# Nanobody variants against the chaperone NapD

Target, chaperone NapD from Rhodocyclales (possibly a single domain): MEEVHEEIHIAGILVQVRPEHAATVSRQVAAMPNAEVCAQGEGGKLVVVCESEGADAMLALLAAIRELPGVANVALVYQHAESRSAMEEEISDEADSTRVL

Starting nanobody (both chains are numbered sequentially): QVQLVESGGGLVRPGGSLRLSCAASGSAPIFVLMGWYRQAPGKQRELVARITYLGRTEYADSVKGRFTISRDNAKNAVYLQMNSLKPEDTAVYYCNAVLLSPDNPEYWGQGTQVTVSS

This is the structural model for those sequences.
């Protein structure tokens, strides 16, 4: 069974940035395909939503954010994989979601 | 705390149009996924359309080309433009949204009736 790029991966992350880099990192994230800064908190915290087709693309996007100058930490807050067909079981269980409880 | 309120339903003739709206109450929630489901009497609730935070969309085959989903992230609102309506579109339409949080709770509106009849 080969994955054929019909999965949509959605991640919500908390990005901790040194405060003097927050504006620059925000612009860099906004320039990335498939990422957007949704909110900015105090102390250099950014809430970022990332979307991709396939898990490999998501991992690459997260790694690129982690490597931006001034980023001290990236914490996964939400993760979800969604199949465009209703047949893919992995979508509902791959996010570290409380739905399984 | 979060409540989803639908509006825009009603009675319309075949071939007509309706626009459904759903807005979220609450302090600045961020929804990673919003959408519309529908349920006709005696049937299971089915996906109609959904849209991600960045604007990626999915539609049920039965509505493609006739319905358009959109969202306004600043207002925490999602919309469904329904054109070329058919009697088989008759159902209660429910707004659905998934919150960005560790628990990723799912919220449902109470539903708005759409009736397509001559």
């Amino acid at each position: 069974m080969e994955e054929v790029h019909e999965e949509i991966h959605i991640a919500g992350i908390l990005v901790q940035v040194r405060p003097e880099h927050a504006a620059t990192v925000s612009r860099q994230v906004a320039a990335m395909p498939n990422a957007e800064v949704c909110a900015q908190g105090e102390g250099g915290k950014l809430v970022v939503v990332c979307e991709s087709e396939g898990a490999d693309a998501m991992l690459a996007l997260l790694a690129a954010i982690r490597e931006l100058p001034g980023v001290a930490n990236v914490a996964l807050v939400y993760q979800h994989a969604e199949s465009r067909s209703a047949m893919e079981e992995e979508i509902s269980d791959e996010a570290d979601s409380t739905r399984v409880l | 705390q979060v409540q989803l309120v639908e509006s825009g339903g009603g009675l319309v003739r075949p071939g007509g149009s309706l626009r459904l709206s759903c807005a979220a109450s609450g302090s600045a929630p961020i929804f990673v996924l919003m959408g519309w489901y529908r349920q006709a009497p005696g049937k299971q609730r089915e996906l109609v359309a959904r849209i991600t935070y960045l604007g990626r969309t999915e539609y049920a085959d039965s509505v493609k080309g006739r319905f358009t989903i959109s969202r306004d992230n600043a207002k925490n609102a999602v919309y469904l433009q329904m054109n070329s309506l058919k009697p088989e579109d008759t159902a209660v339409y429910y707004c659905n949204a998934v919150l960005l949080s560790p628990d990723n709770p799912e919220y449902w509106g109470q539903g708005t009736q759409v009736t397509v009849s001559s």

All structures and effects described here come from a prediction model, and real binding may differ.

## L54K

Predicted binding was reduced by L54K in CDR2. The leucine had rested against target N34, A35, E36 and E51, with a backbone hydrogen bond to E51, whereas the lysine variant could not be placed reliably. Despite the nearby glutamates, leucine's packing may have been worth more than a positive charge.

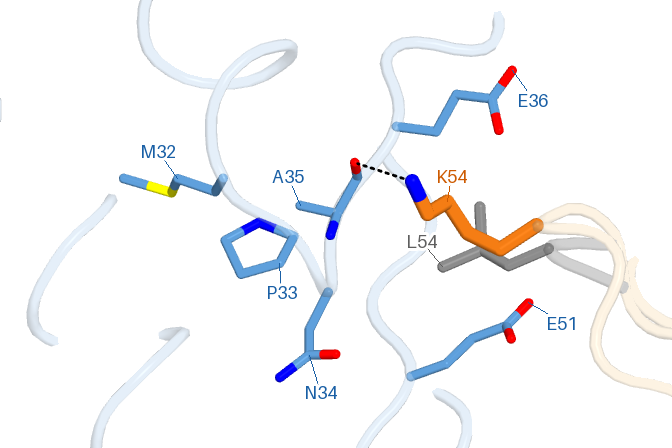
L54K beside target N34, A35, E36 and E51, with the old side chain in gray, the new one in orange and target residues in blue. In every panel, a dashed line is a polar contact in that particular model; the text counts only contacts that most of the models share.

## V98Y

V98Y in CDR3 left predicted binding essentially unchanged. The valine had packed against target Y78, while the larger tyrosine only grazed it in a shifted pose. The added ring found no substantial aromatic partner.

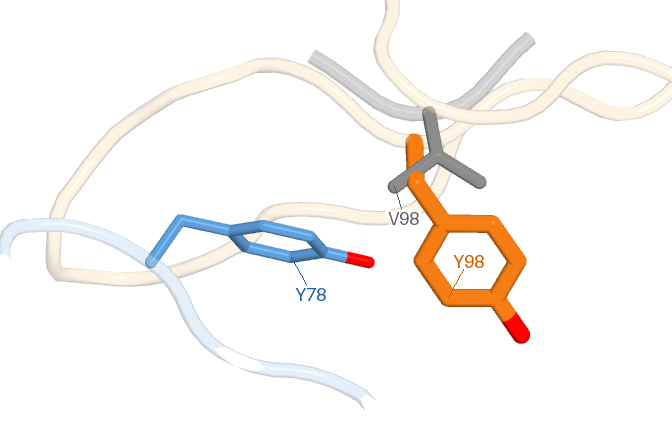
V98Y next to target Y78.

## D103I

With D103I, also in CDR3, predicted affinity stayed about level. The pose moved, but neither side chain made a consistent target contact, so the new hydrophobic surface apparently had nothing to bury itself against.

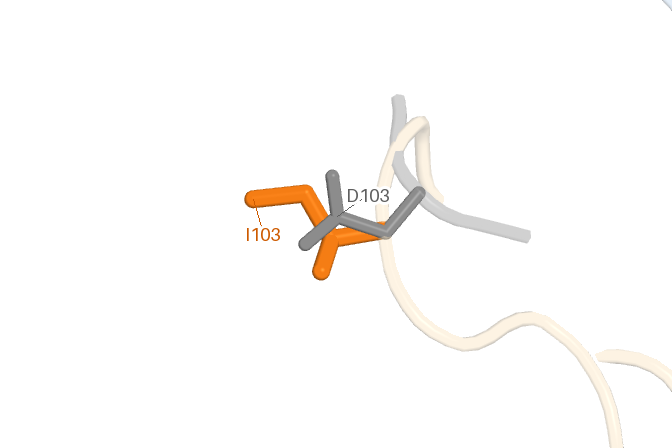
D103I, with the old binder overlaid on the new pose and no target residue close enough to draw.

## R50T

The predicted effect of R50T in CDR2 was negative. The arginine had lain against target E82 and formed a salt bridge with it, and the variant had no dependable pose. A short, neutral threonine cannot replace that charge pair, which probably helped anchor the nanobody.

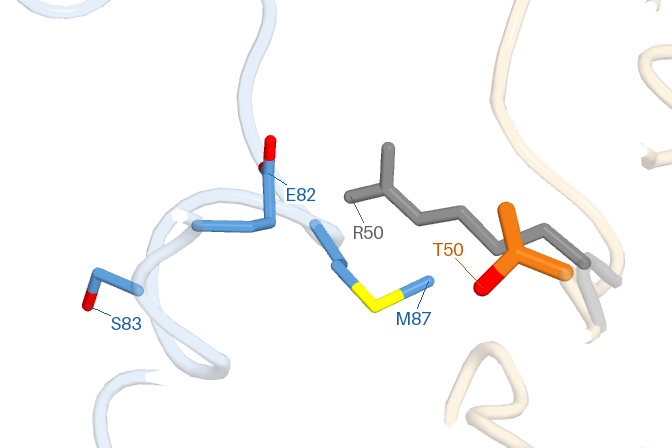
R50T near target E82, S83 and M87.

## V98T+E106Q

The modelled interface improved with the CDR3 pair V98T+E106Q, which became the reference. Binder T98 touched target Y78 more lightly than valine had, and position 106 had no stable contact before or after. The pose shifted, and binder R50 lost its packing against target E82.

These contacts did not explain the gain. Removing a negative charge might suit this acidic target, but neither substitution was tested alone, so neither could be credited.

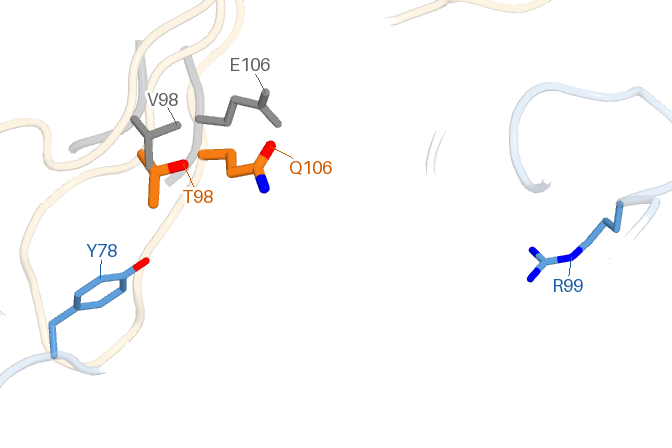
V98T+E106Q with target Y78 and R99.

## I30L

I30L in CDR1 was inferior by the score. Both isomers packed against target C38, and in the shifted pose binder N104 even gained a hydrogen bond to target H80. The contacts offered no clear cause, though isoleucine's branching near the backbone may have fitted better.

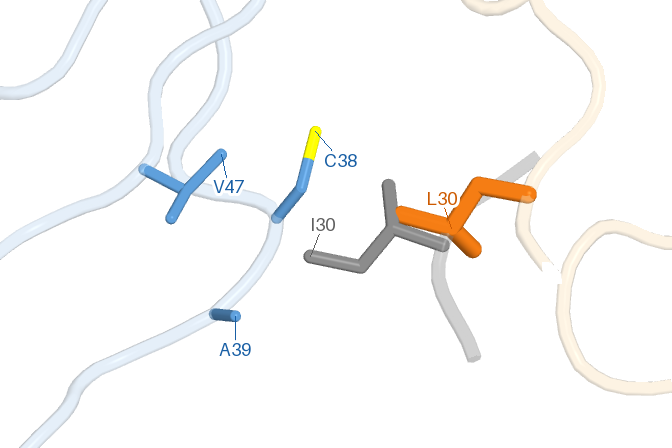
I30L beside target C38, A39 and V47.

## L100F

Predicted affinity was lower with L100F in CDR3. The leucine had leaned on target Y78, whereas the phenylalanine lay against G12, V47, V49 and V77 as the pose changed. That hydrophobic patch suits an aromatic ring chemically, but reaching it may have cost both the Y78 contact and a better orientation.

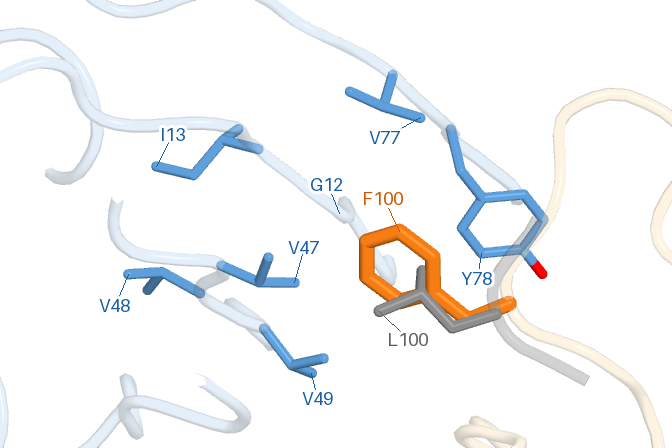
L100F among target G12, V47, V49, V77 and Y78.

## Y53E

The modelled interface deteriorated sharply with Y53E in CDR2. The tyrosine had covered target E36, C38 and V49 while its backbone hydrogen-bonded to E51. With glutamate, the model found no convincing arrangement. Losing the ring's packing was a likely cause, perhaps compounded by repulsion from target E36 and E51.

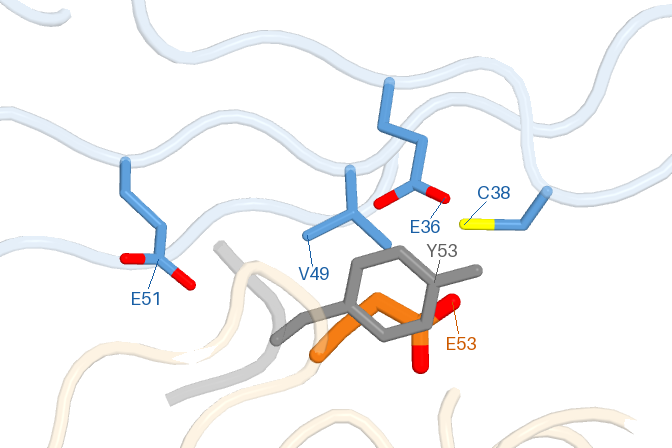
Y53E facing target E36, C38, V49 and E51.

## V32L

V32L in CDR1 had a negative predicted effect. The valine had contacted target I10 and Y78. Leucine kept I10 but exchanged Y78 for V49, and the pose shifted, suggesting that the longer side chain fitted this space less well.

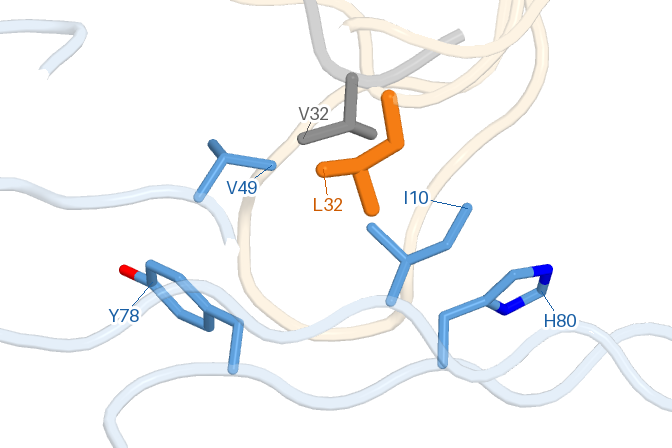
V32L among target I10, V49, Y78 and H80.

## P102T

Predicted binding was much the same after P102T in CDR3. Proline and threonine each only brushed target V77, although the pose moved. This marginal contact seemed indifferent to a ring or a hydroxyl group.

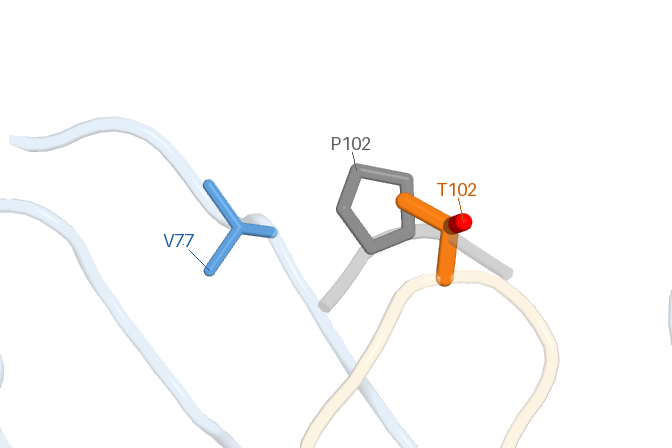
P102T near target V77.

## E58R

Predicted binding was improved by E58R in CDR2, and the substitution was carried forward. The glutamate had rested against target R84. The arginine instead formed a salt bridge with target E82 and a hydrogen bond to the backbone of S83.

Binder R50 also regained its packing on target E82, and binder R56 picked up target I8. A second positive side chain near E82 plausibly tightened this edge of the interface.

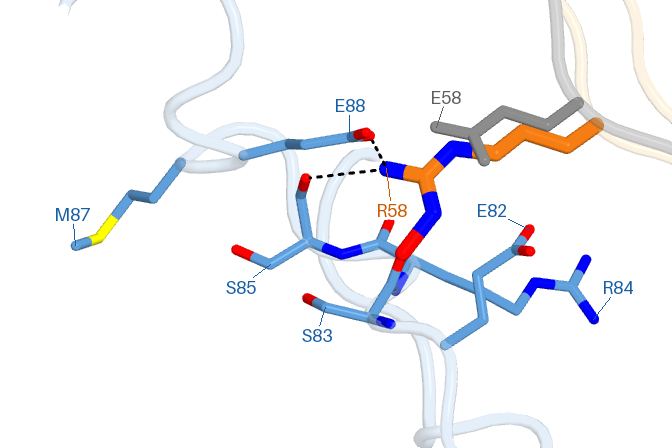
E58R beside target E82, S83, R84 and S85.

## V32P

V32P in CDR1 was superior by the score and became the new reference. Proline kept the contact with target Y78 and gave up I10. Binder I30 gained packing against target V47, while binder R58 lost its salt bridge with E82.

Together with V32L, this suggested that position 32 suited a compact residue that stayed on Y78. Proline's restricted backbone may also have steadied the loop.

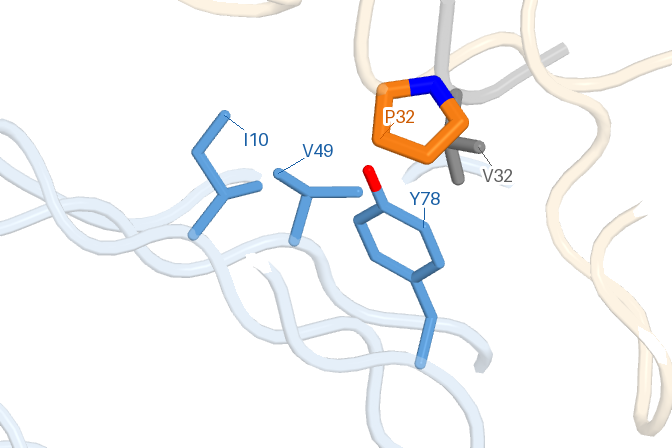
V32P with target I10, V49 and Y78.

## T52Y

Predicted affinity was much lower with T52Y in CDR2. The threonine had packed against target I10 and E51 and hydrogen-bonded to E51. Tyrosine contacted target I8, E51 and E82, with its hydrogen bond going to E82 instead. Those new contacts apparently could not replace a small hydroxyl side chain fitted closely against I10 and E51.

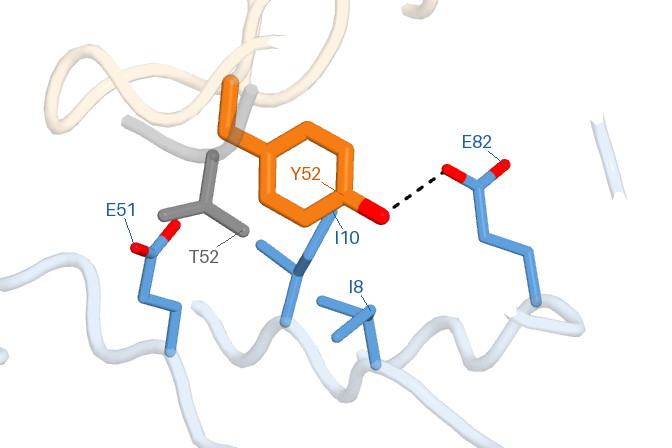
T52Y among target I8, I10, E51 and E82.

## P29L

The predicted effect of P29L in CDR1 was neutral. Neither residue engaged the target consistently. A salt bridge appeared elsewhere, between binder K64 and target E88, without an evident benefit.

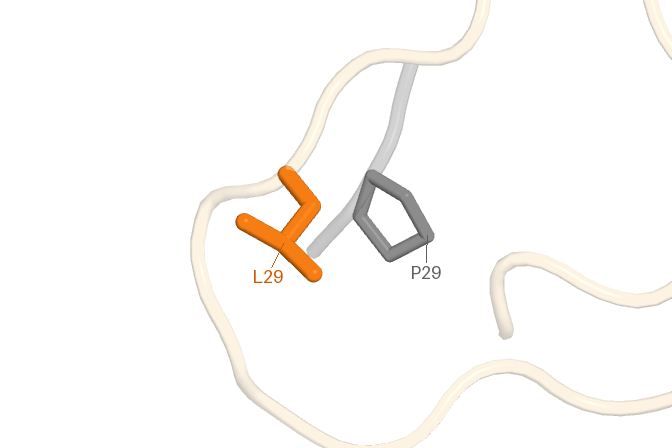
P29L, with no target residue close enough to draw.

## R56T

R56T in CDR2 left predicted binding roughly unchanged. The arginine had formed salt bridges with target E51 and E53, hydrogen-bonded to N34 and packed against I8 and E51. Threonine kept I8 and made its own hydrogen bond to E51.

Binder Y53 and L54 lost their backbone hydrogen bonds to E51, L54 gained target V49, and binder K64 approached the like-charged target R84. The contacts did not fully explain why so many losses were tolerated, though exposed salt bridges often contribute little because they compete with water.

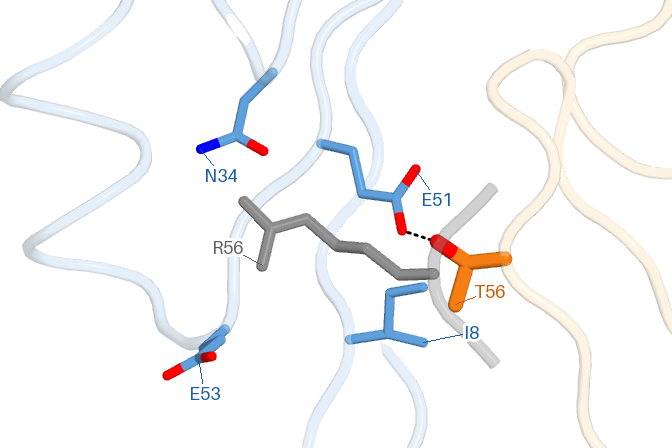
R56T near target I8, N34, E51 and E53.

## Y59T

The modelled interface was about as good with Y59T in CDR2. Position 59 had no lasting target contact with either residue, so removing the ring presumably cost no interface packing.

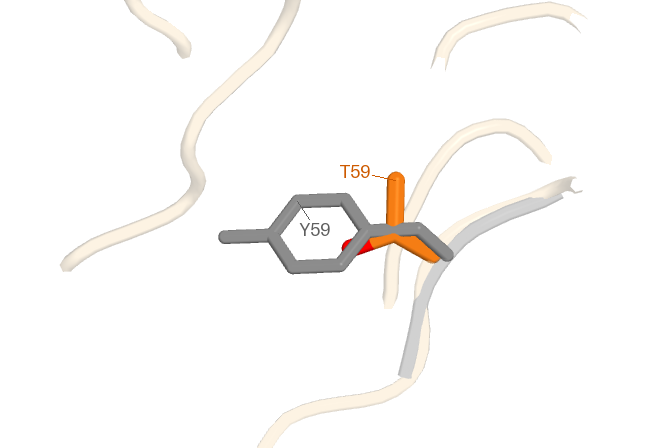
Y59T, with the old binder overlaid on the new pose and no target residue close enough to draw.

## Y53V

Y53V in CDR2 had a strongly negative predicted effect. The tyrosine had spanned target E36, C38 and V49, with its backbone bonded to E51, and the valine variant gave no trustworthy pose. Since a small hydrophobic residue fared badly just as glutamate had, charge repulsion could not be the whole explanation. The position probably needed tyrosine's broad ring.

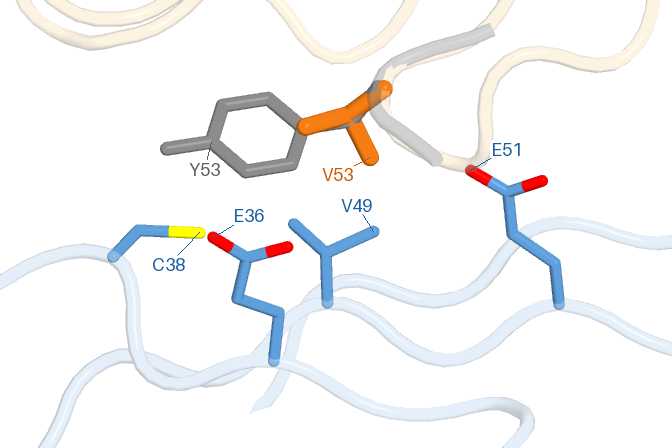
Y53V, with the variant overlaid on the earlier design's pose beside target E36, C38, V49 and E51.

## N104G

Predicted affinity was higher with N104G in CDR3, and this variant became the reference. The asparagine had packed against target Y78, while glycine made only faint contact in a shifted pose. Less contact did not itself explain the gain, but glycine's small size and backbone freedom may have let the loop settle better.

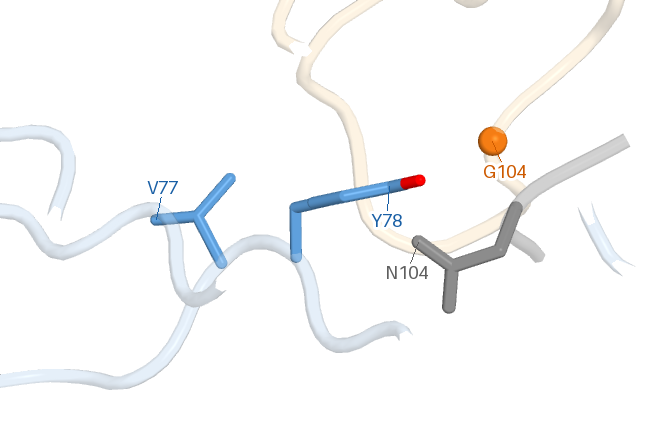
N104G beside target V77 and Y78.

## L33M

With L33M in CDR1, predicted binding hardly changed. Leucine had skimmed target I10 and H80, and methionine skimmed I10 and E82 after a shift in pose. Both hydrophobic side chains seemed too peripheral to matter much.

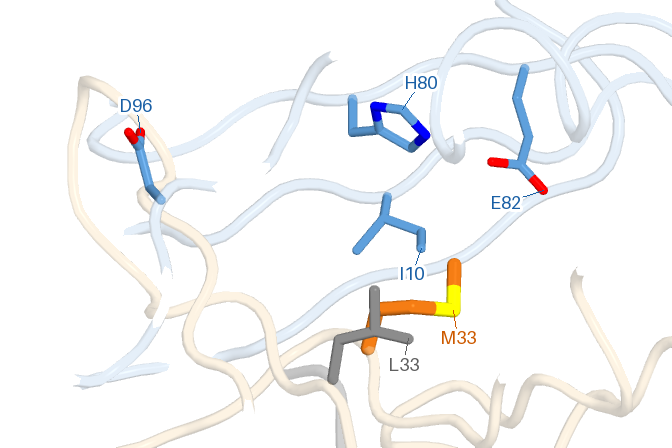
L33M near target I10, H80 and E82.

## The final design

The best design was the N104G variant, carrying V32P+E58R+V98T+N104G+E106Q. It was far superior to the starting nanobody by the score, and its interface was predicted with confidence.

Final sequence: QVQLVESGGGLVRPGGSLRLSCAASGSAPIFPLMGWYRQAPGKQRELVARITYLGRTRYADSVKGRFTISRDNAKNAVYLQMNSLKPEDTAVYYCNATLLSPDGPQYWGQGTQVTVSS

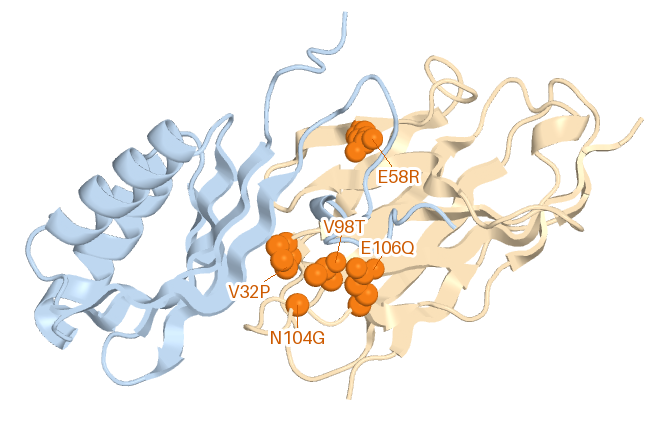
The final complex, with the target in pale blue, the binder in pale orange and side chains that differ from the start as orange spheres.

## What the predictions favor for NapD

The predictions favored a CDR2 fitted closely to the target strands carrying E36, C38, V49 and E51. Binder position 52 suited a small hydroxyl side chain bonded to target E51, position 53 a broad aromatic ring, and position 54 a leucine. In the final model, the backbones of binder Y53 and L54 also bonded to E51. Bulk at 52 and loss of the ring at 53 were the costliest changes, and lysine at 54 was also unfavorable.

Target E82 favored positive partners, and binder R50 and R58 both formed salt bridges with it in the final model, although R58 also sat near the like-charged target R84. Charge was not needed everywhere, since binder R56 could give way to threonine.

The hydrophobic surface around target V47, V77 and Y78 favored modest side chains: binder I30 on C38 and V47, P32 and T98 on Y78, and L100 across G12, V47, V77 and Y78. Glycine was preferred to asparagine at binder position 104. The substitutions to avoid here were leucine at 30 or 32 and phenylalanine at 100, while those tried at the peripheral positions 29, 33, 59, 102 and 103 made little predicted difference.